A tryptophan on one of the target's helices was the most distinctive residue of this site, a broad aromatic ring with a valine, two prolines and several charged side chains as neighbors. The target was a nuclear transport factor 2 family protein from Gemmatimonadota (possibly just one domain of it), and the binder was a 93-residue, three-helix minibinder.

Target sequence: MRRPSFALAAFLLAAAAPAHAQTRADSAGVRQASLDYLDGFYEGDSTKHVRSIRPEVYKYGFGRSRDSVRYNPGQQMTWPQFHAFANRVKASGKAPDPKWPKQIELLDVMDQTAAAKVTAWWGTDYLLMGKFDNRWMITHVLWQSPMPKPASATR

Starting binder: SREEDLREQREILAAQKAVYKEIKKAFKANVETDAMLRLKDQFFAAHDAIKEIVKEAGGKDPEMLKILKEADAVLEAALEVYSKYAEMKKRQQ

In silico complex, binder last:
Amino acid sequence: MRRPSFALAAFLLAAAAPAHAQTRADSAGVRQASLDYLDGFYEGDSTKHVRSIRPEVYKYGFGRSRDSVRYNPGQQMTWPQFHAFANRVKASGKAPDPKWPKQIELLDVMDQTAAAKVTAWWGTDYLLMGKFDNRWMITHVLWQSPMPKPASATR
Amino acid sequence: SREEDLREQREILAAQKAVYKEIKKAFKANVETDAMLRLKDQFFAAHDAIKEIVKEAGGKDPEMLKILKEADAVLEAALEVYSKYAEMKKRQQ
């Protein structure tokens, strides 16, 4: 069976879903946006960021070098900087390291807003999301580099 | 057939290019964000369809890969326009 042509892509008019199916759909949408956020960086795929991150996003965070216990002053990251980062990863030609963390925790999912926590190689990101035209997208990110290891740990 | 798949792939590429032109117009007109995102959905659907034709044919057809390479170049151009649009919208908040 041939694929439908681009011009004739099927329009599915779904019947109204029951309330519990709508709740599961919202959680799935929030999880997918969180995954697209991570994978846009890991895979160097800005199309995943177009789908998951509002262009007016506010992202702010506290980075540190691995050998410092002190965080740098807060820094913003704009959507064009998401794109530039993804392009550098794509240009490297390297697959994501399978040891990198890729954890997604849904903290709260409501009918119009949600919060998620994602953990990646660069640290932990708190994501605030809204539902726009039935699509979940990230509006705010607050993140930090991983916490320093405790001093004086014995081997 | 292969011939039919190539014809379909070329038609989809033409449609992708047409949507790219609409994205450029939408940027210049400073359209609302959700209108731009609907254009991007159409654009990505076309790009995904071009990729799917290659995958279903085994992933190695040289003519299909050539068309995909052209679609990838159009995608890169569209992402650059969208990046400029995103900067403009952030400043307007």

All structures and effects here were computed by comparing predicted complexes, and none was measured. Each round made one substitution in the parent sequence, meaning the best design up to that point.

## Round 1: F44I

Relative to the parent sequence, F44I made the binder a far poorer predicted binder of the target. F44, on the binder's second helix, had rested against target T47 and V50. With isoleucine, the complex could no longer be modelled reliably. Isoleucine is also hydrophobic, but it is shorter and branches next to the backbone, so it probably could not cover that patch as the flat ring had.

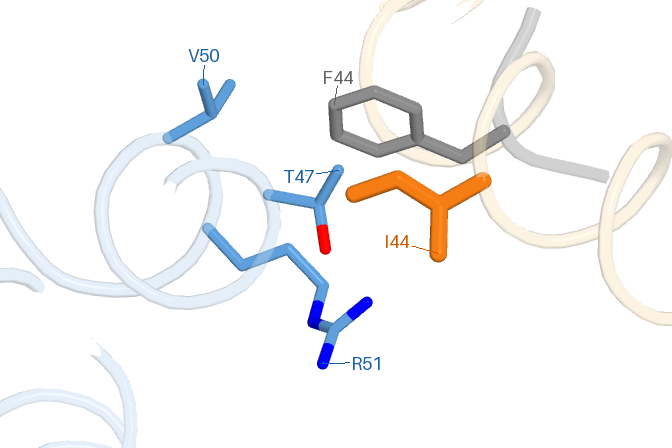
Binder F44I near target T47, V50 and R51, overlaid on the parent's pose, with the old side chain gray, the new one orange and target residues blue. Only one of the repeated predictions is pictured each time, with dashes for its possible hydrogen bonds; only those that persist from model to model count as bonds in the text.

## Round 2: S83A

The S83A variant was expected to bind the target much less tightly than the parent sequence. S83, on the binder's third helix, had sat against the target's tryptophan, W79, and the alanine version had no dependable placement. Alanine usually suits a helix and differs from serine only by the hydroxyl, which suggested that this small polar group mattered to the fit.

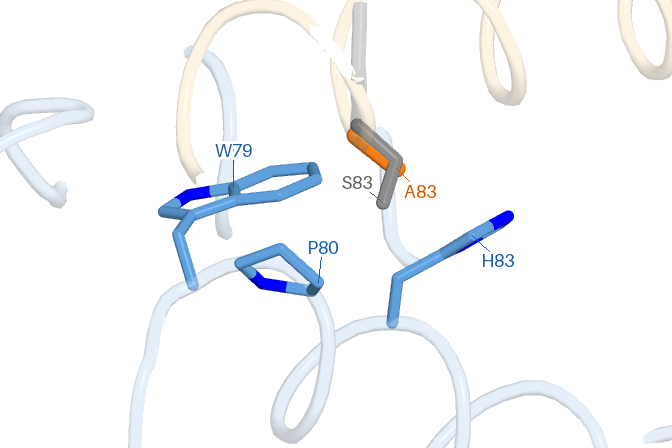
Binder S83A near target W79, P80 and H83, overlaid on the parent's pose.

## Round 3: E56F

For predicted binding to the target, E56F was strongly detrimental. Binder E56, on the second helix, had formed a salt bridge with R3 near the target's N-terminus. Phenylalanine cannot supply that negative charge, and losing it may be why the variant's position on the target became uncertain.

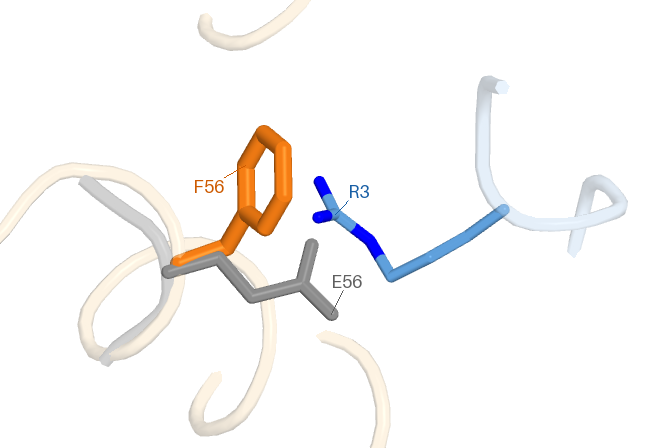
Binder E56F near target R3, overlaid on the parent's pose.

## Round 4: F44W

The binder carrying F44W fell far short of the parent sequence in modelled binding. Tryptophan kept an aromatic ring where binder F44 had met target T47 and V50, yet no trustworthy complex emerged. With both a smaller and a larger hydrophobic residue faring badly, the spot seemed to need phenylalanine's particular size and shape.

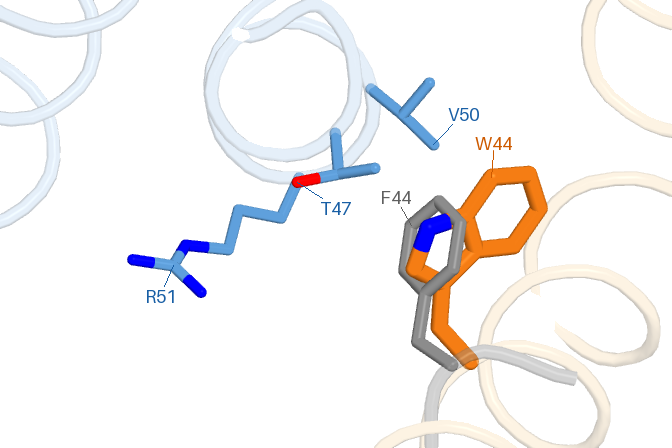
Binder F44W near target T47, V50 and R51.

## Round 5: E87I

Compared with the parent sequence, E87I gave a much poorer predicted binder. E87, on the binder's third helix, had only grazed target P80, whereas isoleucine settled against it. The added contact did not explain the decline. One possibility is that glutamate had steadied its own helix by pairing with nearby lysines and an arginine, a job isoleucine cannot do.

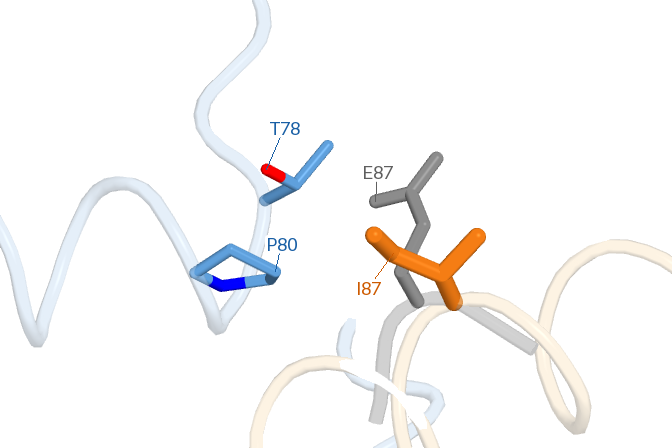
Binder E87I near target T78 and P80.

## Round 6: Y82L

The Y82L variant was predicted to bind far more weakly than the parent sequence. Y82, on the binder's third helix, had touched both V50 and W79 of the target, bridging two of its helices. With leucine, the binding mode was unresolved. The shorter, nonaromatic side chain presumably could not span the same gap.

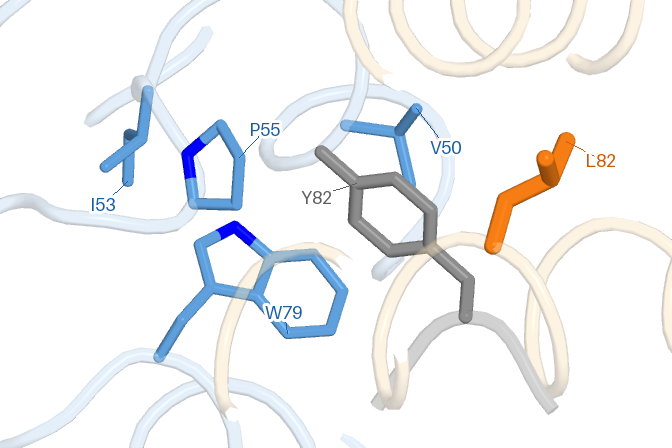
Binder Y82L near target V50, I53, P55 and W79, overlaid on the parent's pose.

## Round 7: A46M

For computed binding, A46M was very harmful. A46, on the binder's second helix, had lain against target F6, and the methionine variant could not be placed with any certainty. Alanine lets an aromatic ring come close to the helix backbone, so the longer side chain may have crowded F6 out.

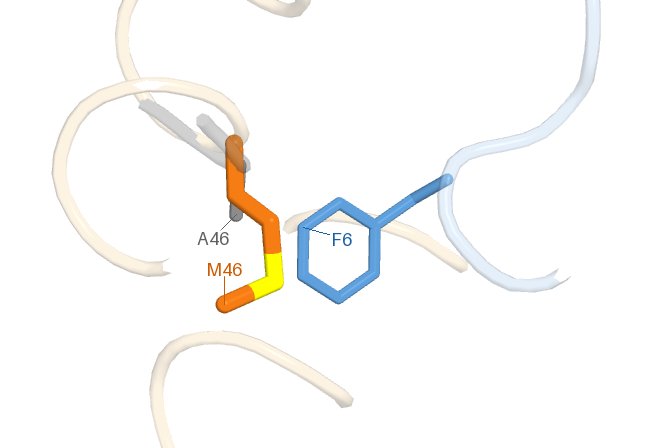
Binder A46M near target F6, overlaid on the parent's pose.

## Round 8: E80L

With E80L, the binder underperformed the parent sequence by a wide margin in predicted binding. E80, on the binder's third helix, had made a hydrogen bond to target H83. Leucine has no polar group to offer a histidine, which plausibly contributed to the lack of a reliable complex.

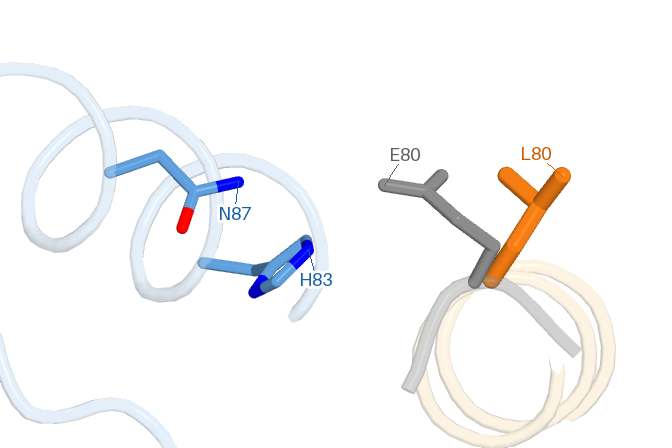
Binder E80L near target H83 and N87.

## Round 9: E80F

Relative to the parent sequence, E80F made a poorer predicted binder, though the drop was smaller than with leucine. The hydrogen bond from binder E80 to target H83 disappeared, and the new ring found no lasting partner. The salt bridge between binder E76 and target K90 was lost too. Both hydrophobic replacements pointed to a need for a polar side chain here.

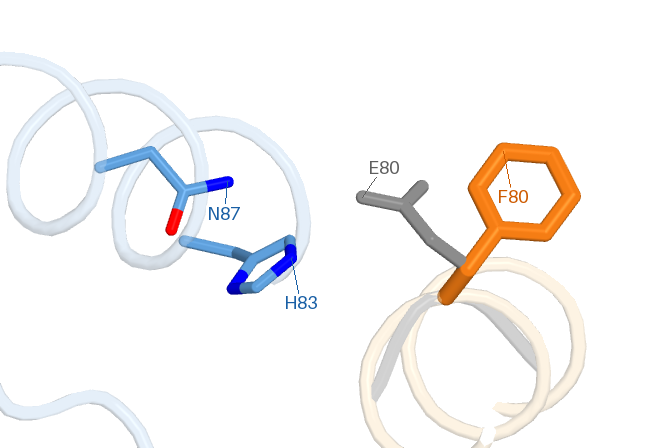
Binder E80F near target H83 and N87.

## Round 10: I12Y

The I12Y variant was expected to bind less tightly than the parent sequence. Position 12 lay on the binder's first helix, and neither isoleucine nor tyrosine engaged the target consistently. The contacts therefore offered no explanation, although the bulkier ring could have disturbed how the binder's own helices fitted together.

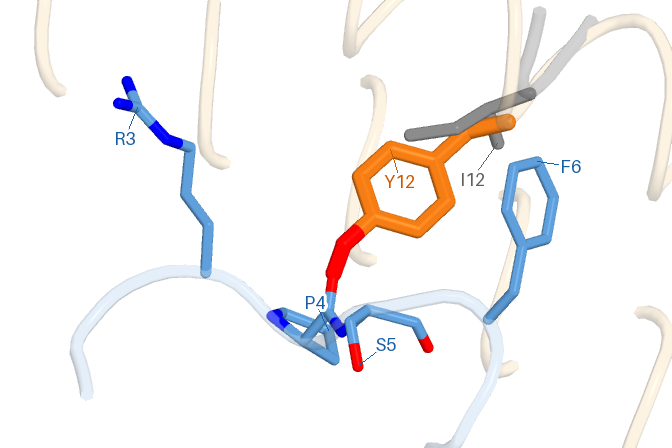
Binder I12Y near target R3, P4, S5 and F6.

## Round 11: E8A

For modelled binding, E8A was highly detrimental. E8, on the binder's first helix, had just brushed target R3, and alanine made no persistent contact. The distant salt bridge from binder E76 to target K90 also vanished. Removing a negative charge near an arginine may have played a part, but so faint a contact hardly accounted for so large an effect.

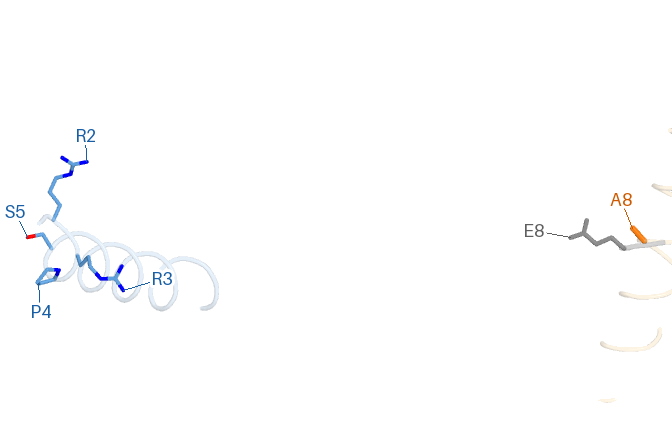
Binder E8A near target R2, R3, P4 and S5.

## Round 12: R7K

The binder carrying R7K far outperformed the parent sequence in predicted binding. The substitution kept a positive charge on the binder's first helix, and neither residue was in regular contact with the target. Far away on the third helix, binder K90 gained a contact with target E56. The benefit was presumably indirect, and the contacts did not reveal how it arose. R7K was carried forward into the new parent sequence.

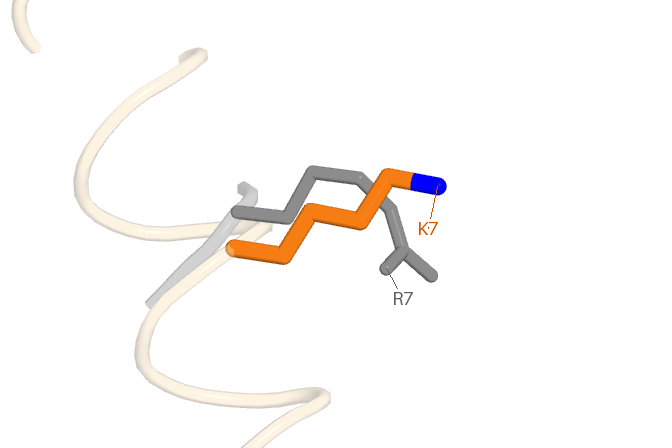
Binder R7K, with no target residue close enough to be drawn.

## Round 13: F44I

Relative to the new parent sequence, F44I again made a far poorer predicted binder. Binder F44 had still been resting on target T47 and V50, and isoleucine once more left the complex poorly defined. The gain from R7K apparently could not make up for the missing ring.

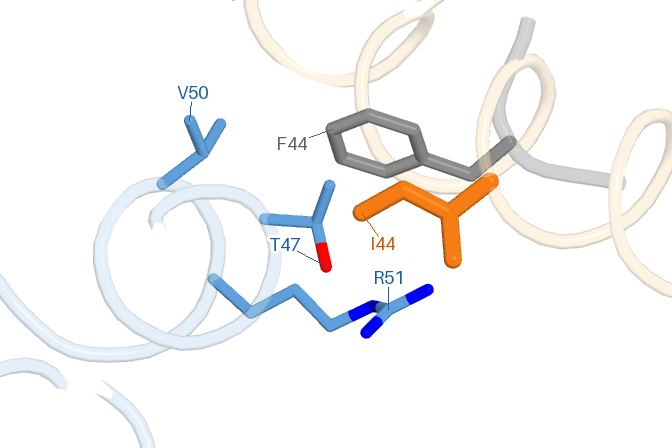
Binder F44I in the R7K background near target T47, V50 and R51, overlaid on the parent's pose.

## Round 14: S83A

The S83A variant was again predicted to bind much less tightly than the parent sequence. This time the complex could be interpreted. Alanine kept serine's contact with target W79 and added one with target P80, while binder L79 lost touch with target T47. Removing the hydroxyl may have let the third helix shift, gaining a little locally at the expense of the fit farther along.

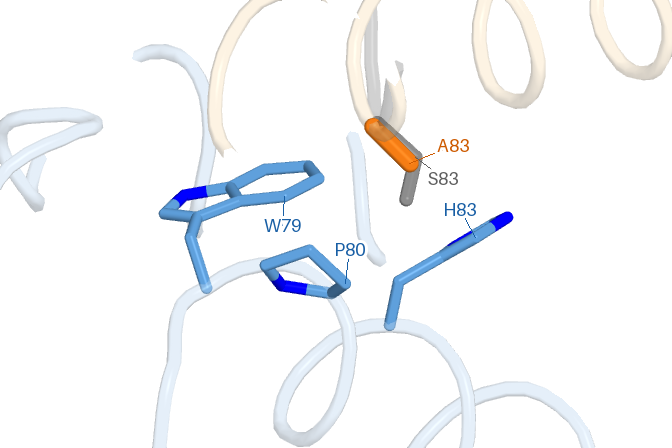
Binder S83A in the R7K background near target W79, P80 and H83.

## Round 15: F44V

For predicted binding, F44V was severely detrimental. Valine is branched like isoleucine and smaller still, so it likely covered even less of target T47 and V50, and no convincing arrangement was found. This reinforced the inference that binder position 44 depended on shape as well as hydrophobicity.

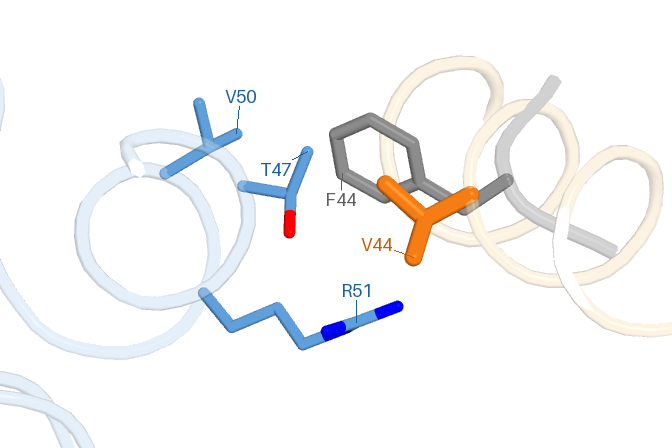
Binder F44V near target T47, V50 and R51, overlaid on the parent's pose.

## Round 16: S83N

With S83N, the binder lagged far behind the parent sequence in computed binding. Where binder S83 had tucked against target W79, asparagine left the docking uncertain. It is polar like serine but bulkier. Taken with the alanine results, this suggested that the position needed both small size and a hydroxyl, although no hydrogen bond from the serine to the target was seen.

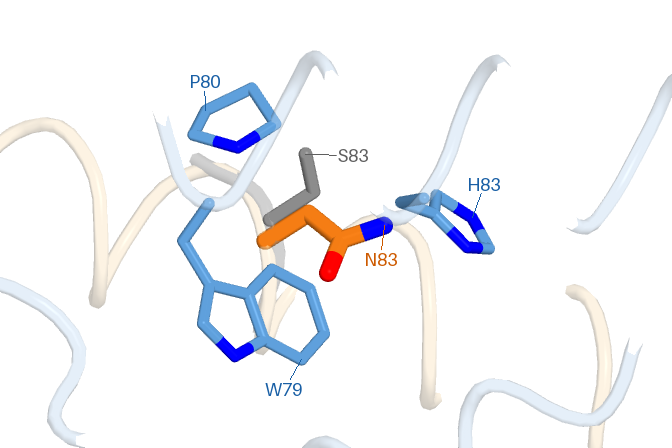
Binder S83N near target W79, P80 and H83, overlaid on the parent's pose.

## Round 17: K40M

Relative to the parent sequence, K40M made a better predicted binder. K40, on the binder's second helix, had leaned on target V50, and methionine kept that contact. Methionine offers similar reach and flexibility without the charge, which probably suited the nonpolar valine better. Elsewhere, binder K90 gained a hydrogen bond to the backbone of target E56. K40M joined R7K in the parent sequence.

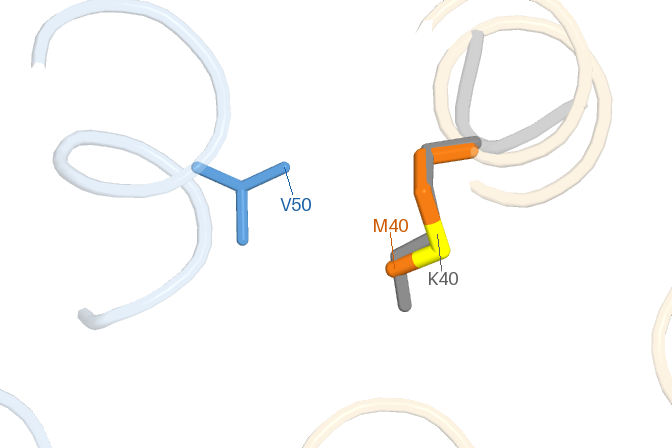
Binder K40M near target V50, with the previous binder overlaid on the new pose.

## Round 18: A15G

The A15G variant was expected to bind about as well as the parent sequence. Neither residue at this position on the binder's first helix held a contact with the target. Glycine tends to loosen helices, but any such cost did not show here. The substitution was not kept.

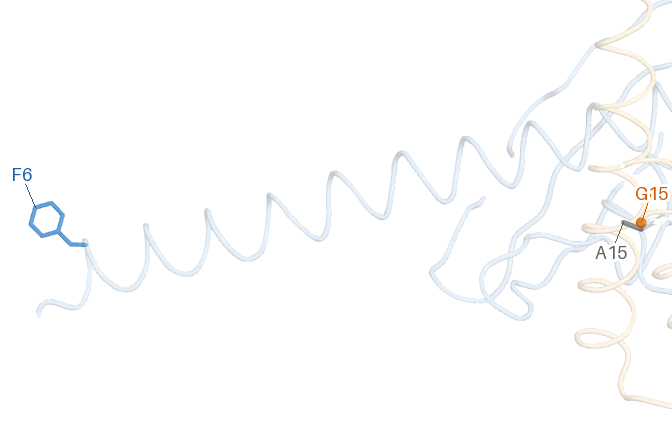
Binder A15G near target F6.

## What the target wanted

The best design was R7K/K40M, which had a confidently modelled interface and was predicted to bind far better than the starting binder.

Final binder: SREEDLKEQREILAAQKAVYKEIKKAFKANVETDAMLRLMDQFFAAHDAIKEIVKEAGGKDPEMLKILKEADAVLEAALEVYSKYAEMKKRQQ

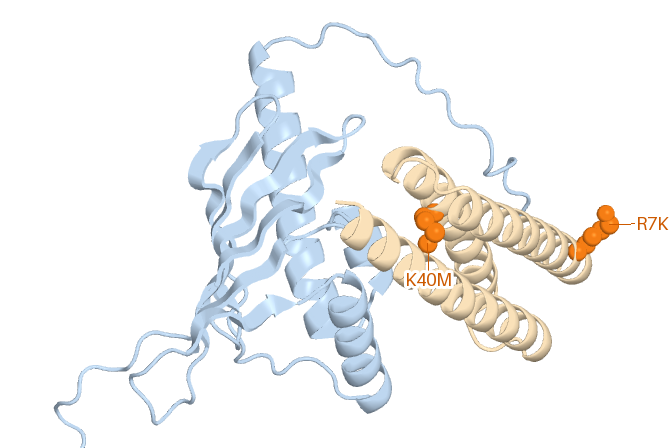
The final complex, with the target pale blue, the binder pale orange and the side chains that differ from the start as orange spheres.

The predictions favored a closely fitted hydrophobic center built from the binder's second and third helices. Binder L37, M40, F44 and Y82 surrounded target V50, while Y82, S83 and A86 met target W79. Position 44 did best with phenylalanine, 82 with tyrosine over leucine, 83 with serine, and 40 with methionine over lysine. Binder L75 and L79 extended this surface over target T47, S46 and H83, though neither was varied.

Around that center, the models favored polar partners. Binder E80 hydrogen-bonded to target H83 and fared better than either hydrophobic replacement. Binder D34, R38, D41 and D48 paired with target R54, D133, R135 and R51, respectively, while binder K90 and Q93 reached the backbone of the target loop around E56. Those pairings appeared in the final model but were not tested by substitution.

The predictions also favored lysine at binder position 7 and leaving E8, I12, A46, E56 and E87 alone. The reasons were less certain, since the early contacts with target R3 and F6 were not part of the final interface. The main things to avoid were resizing the binder's aromatics at 44 and 82, altering S83, and trading glutamates at the rim for hydrophobic residues, even when that added a contact.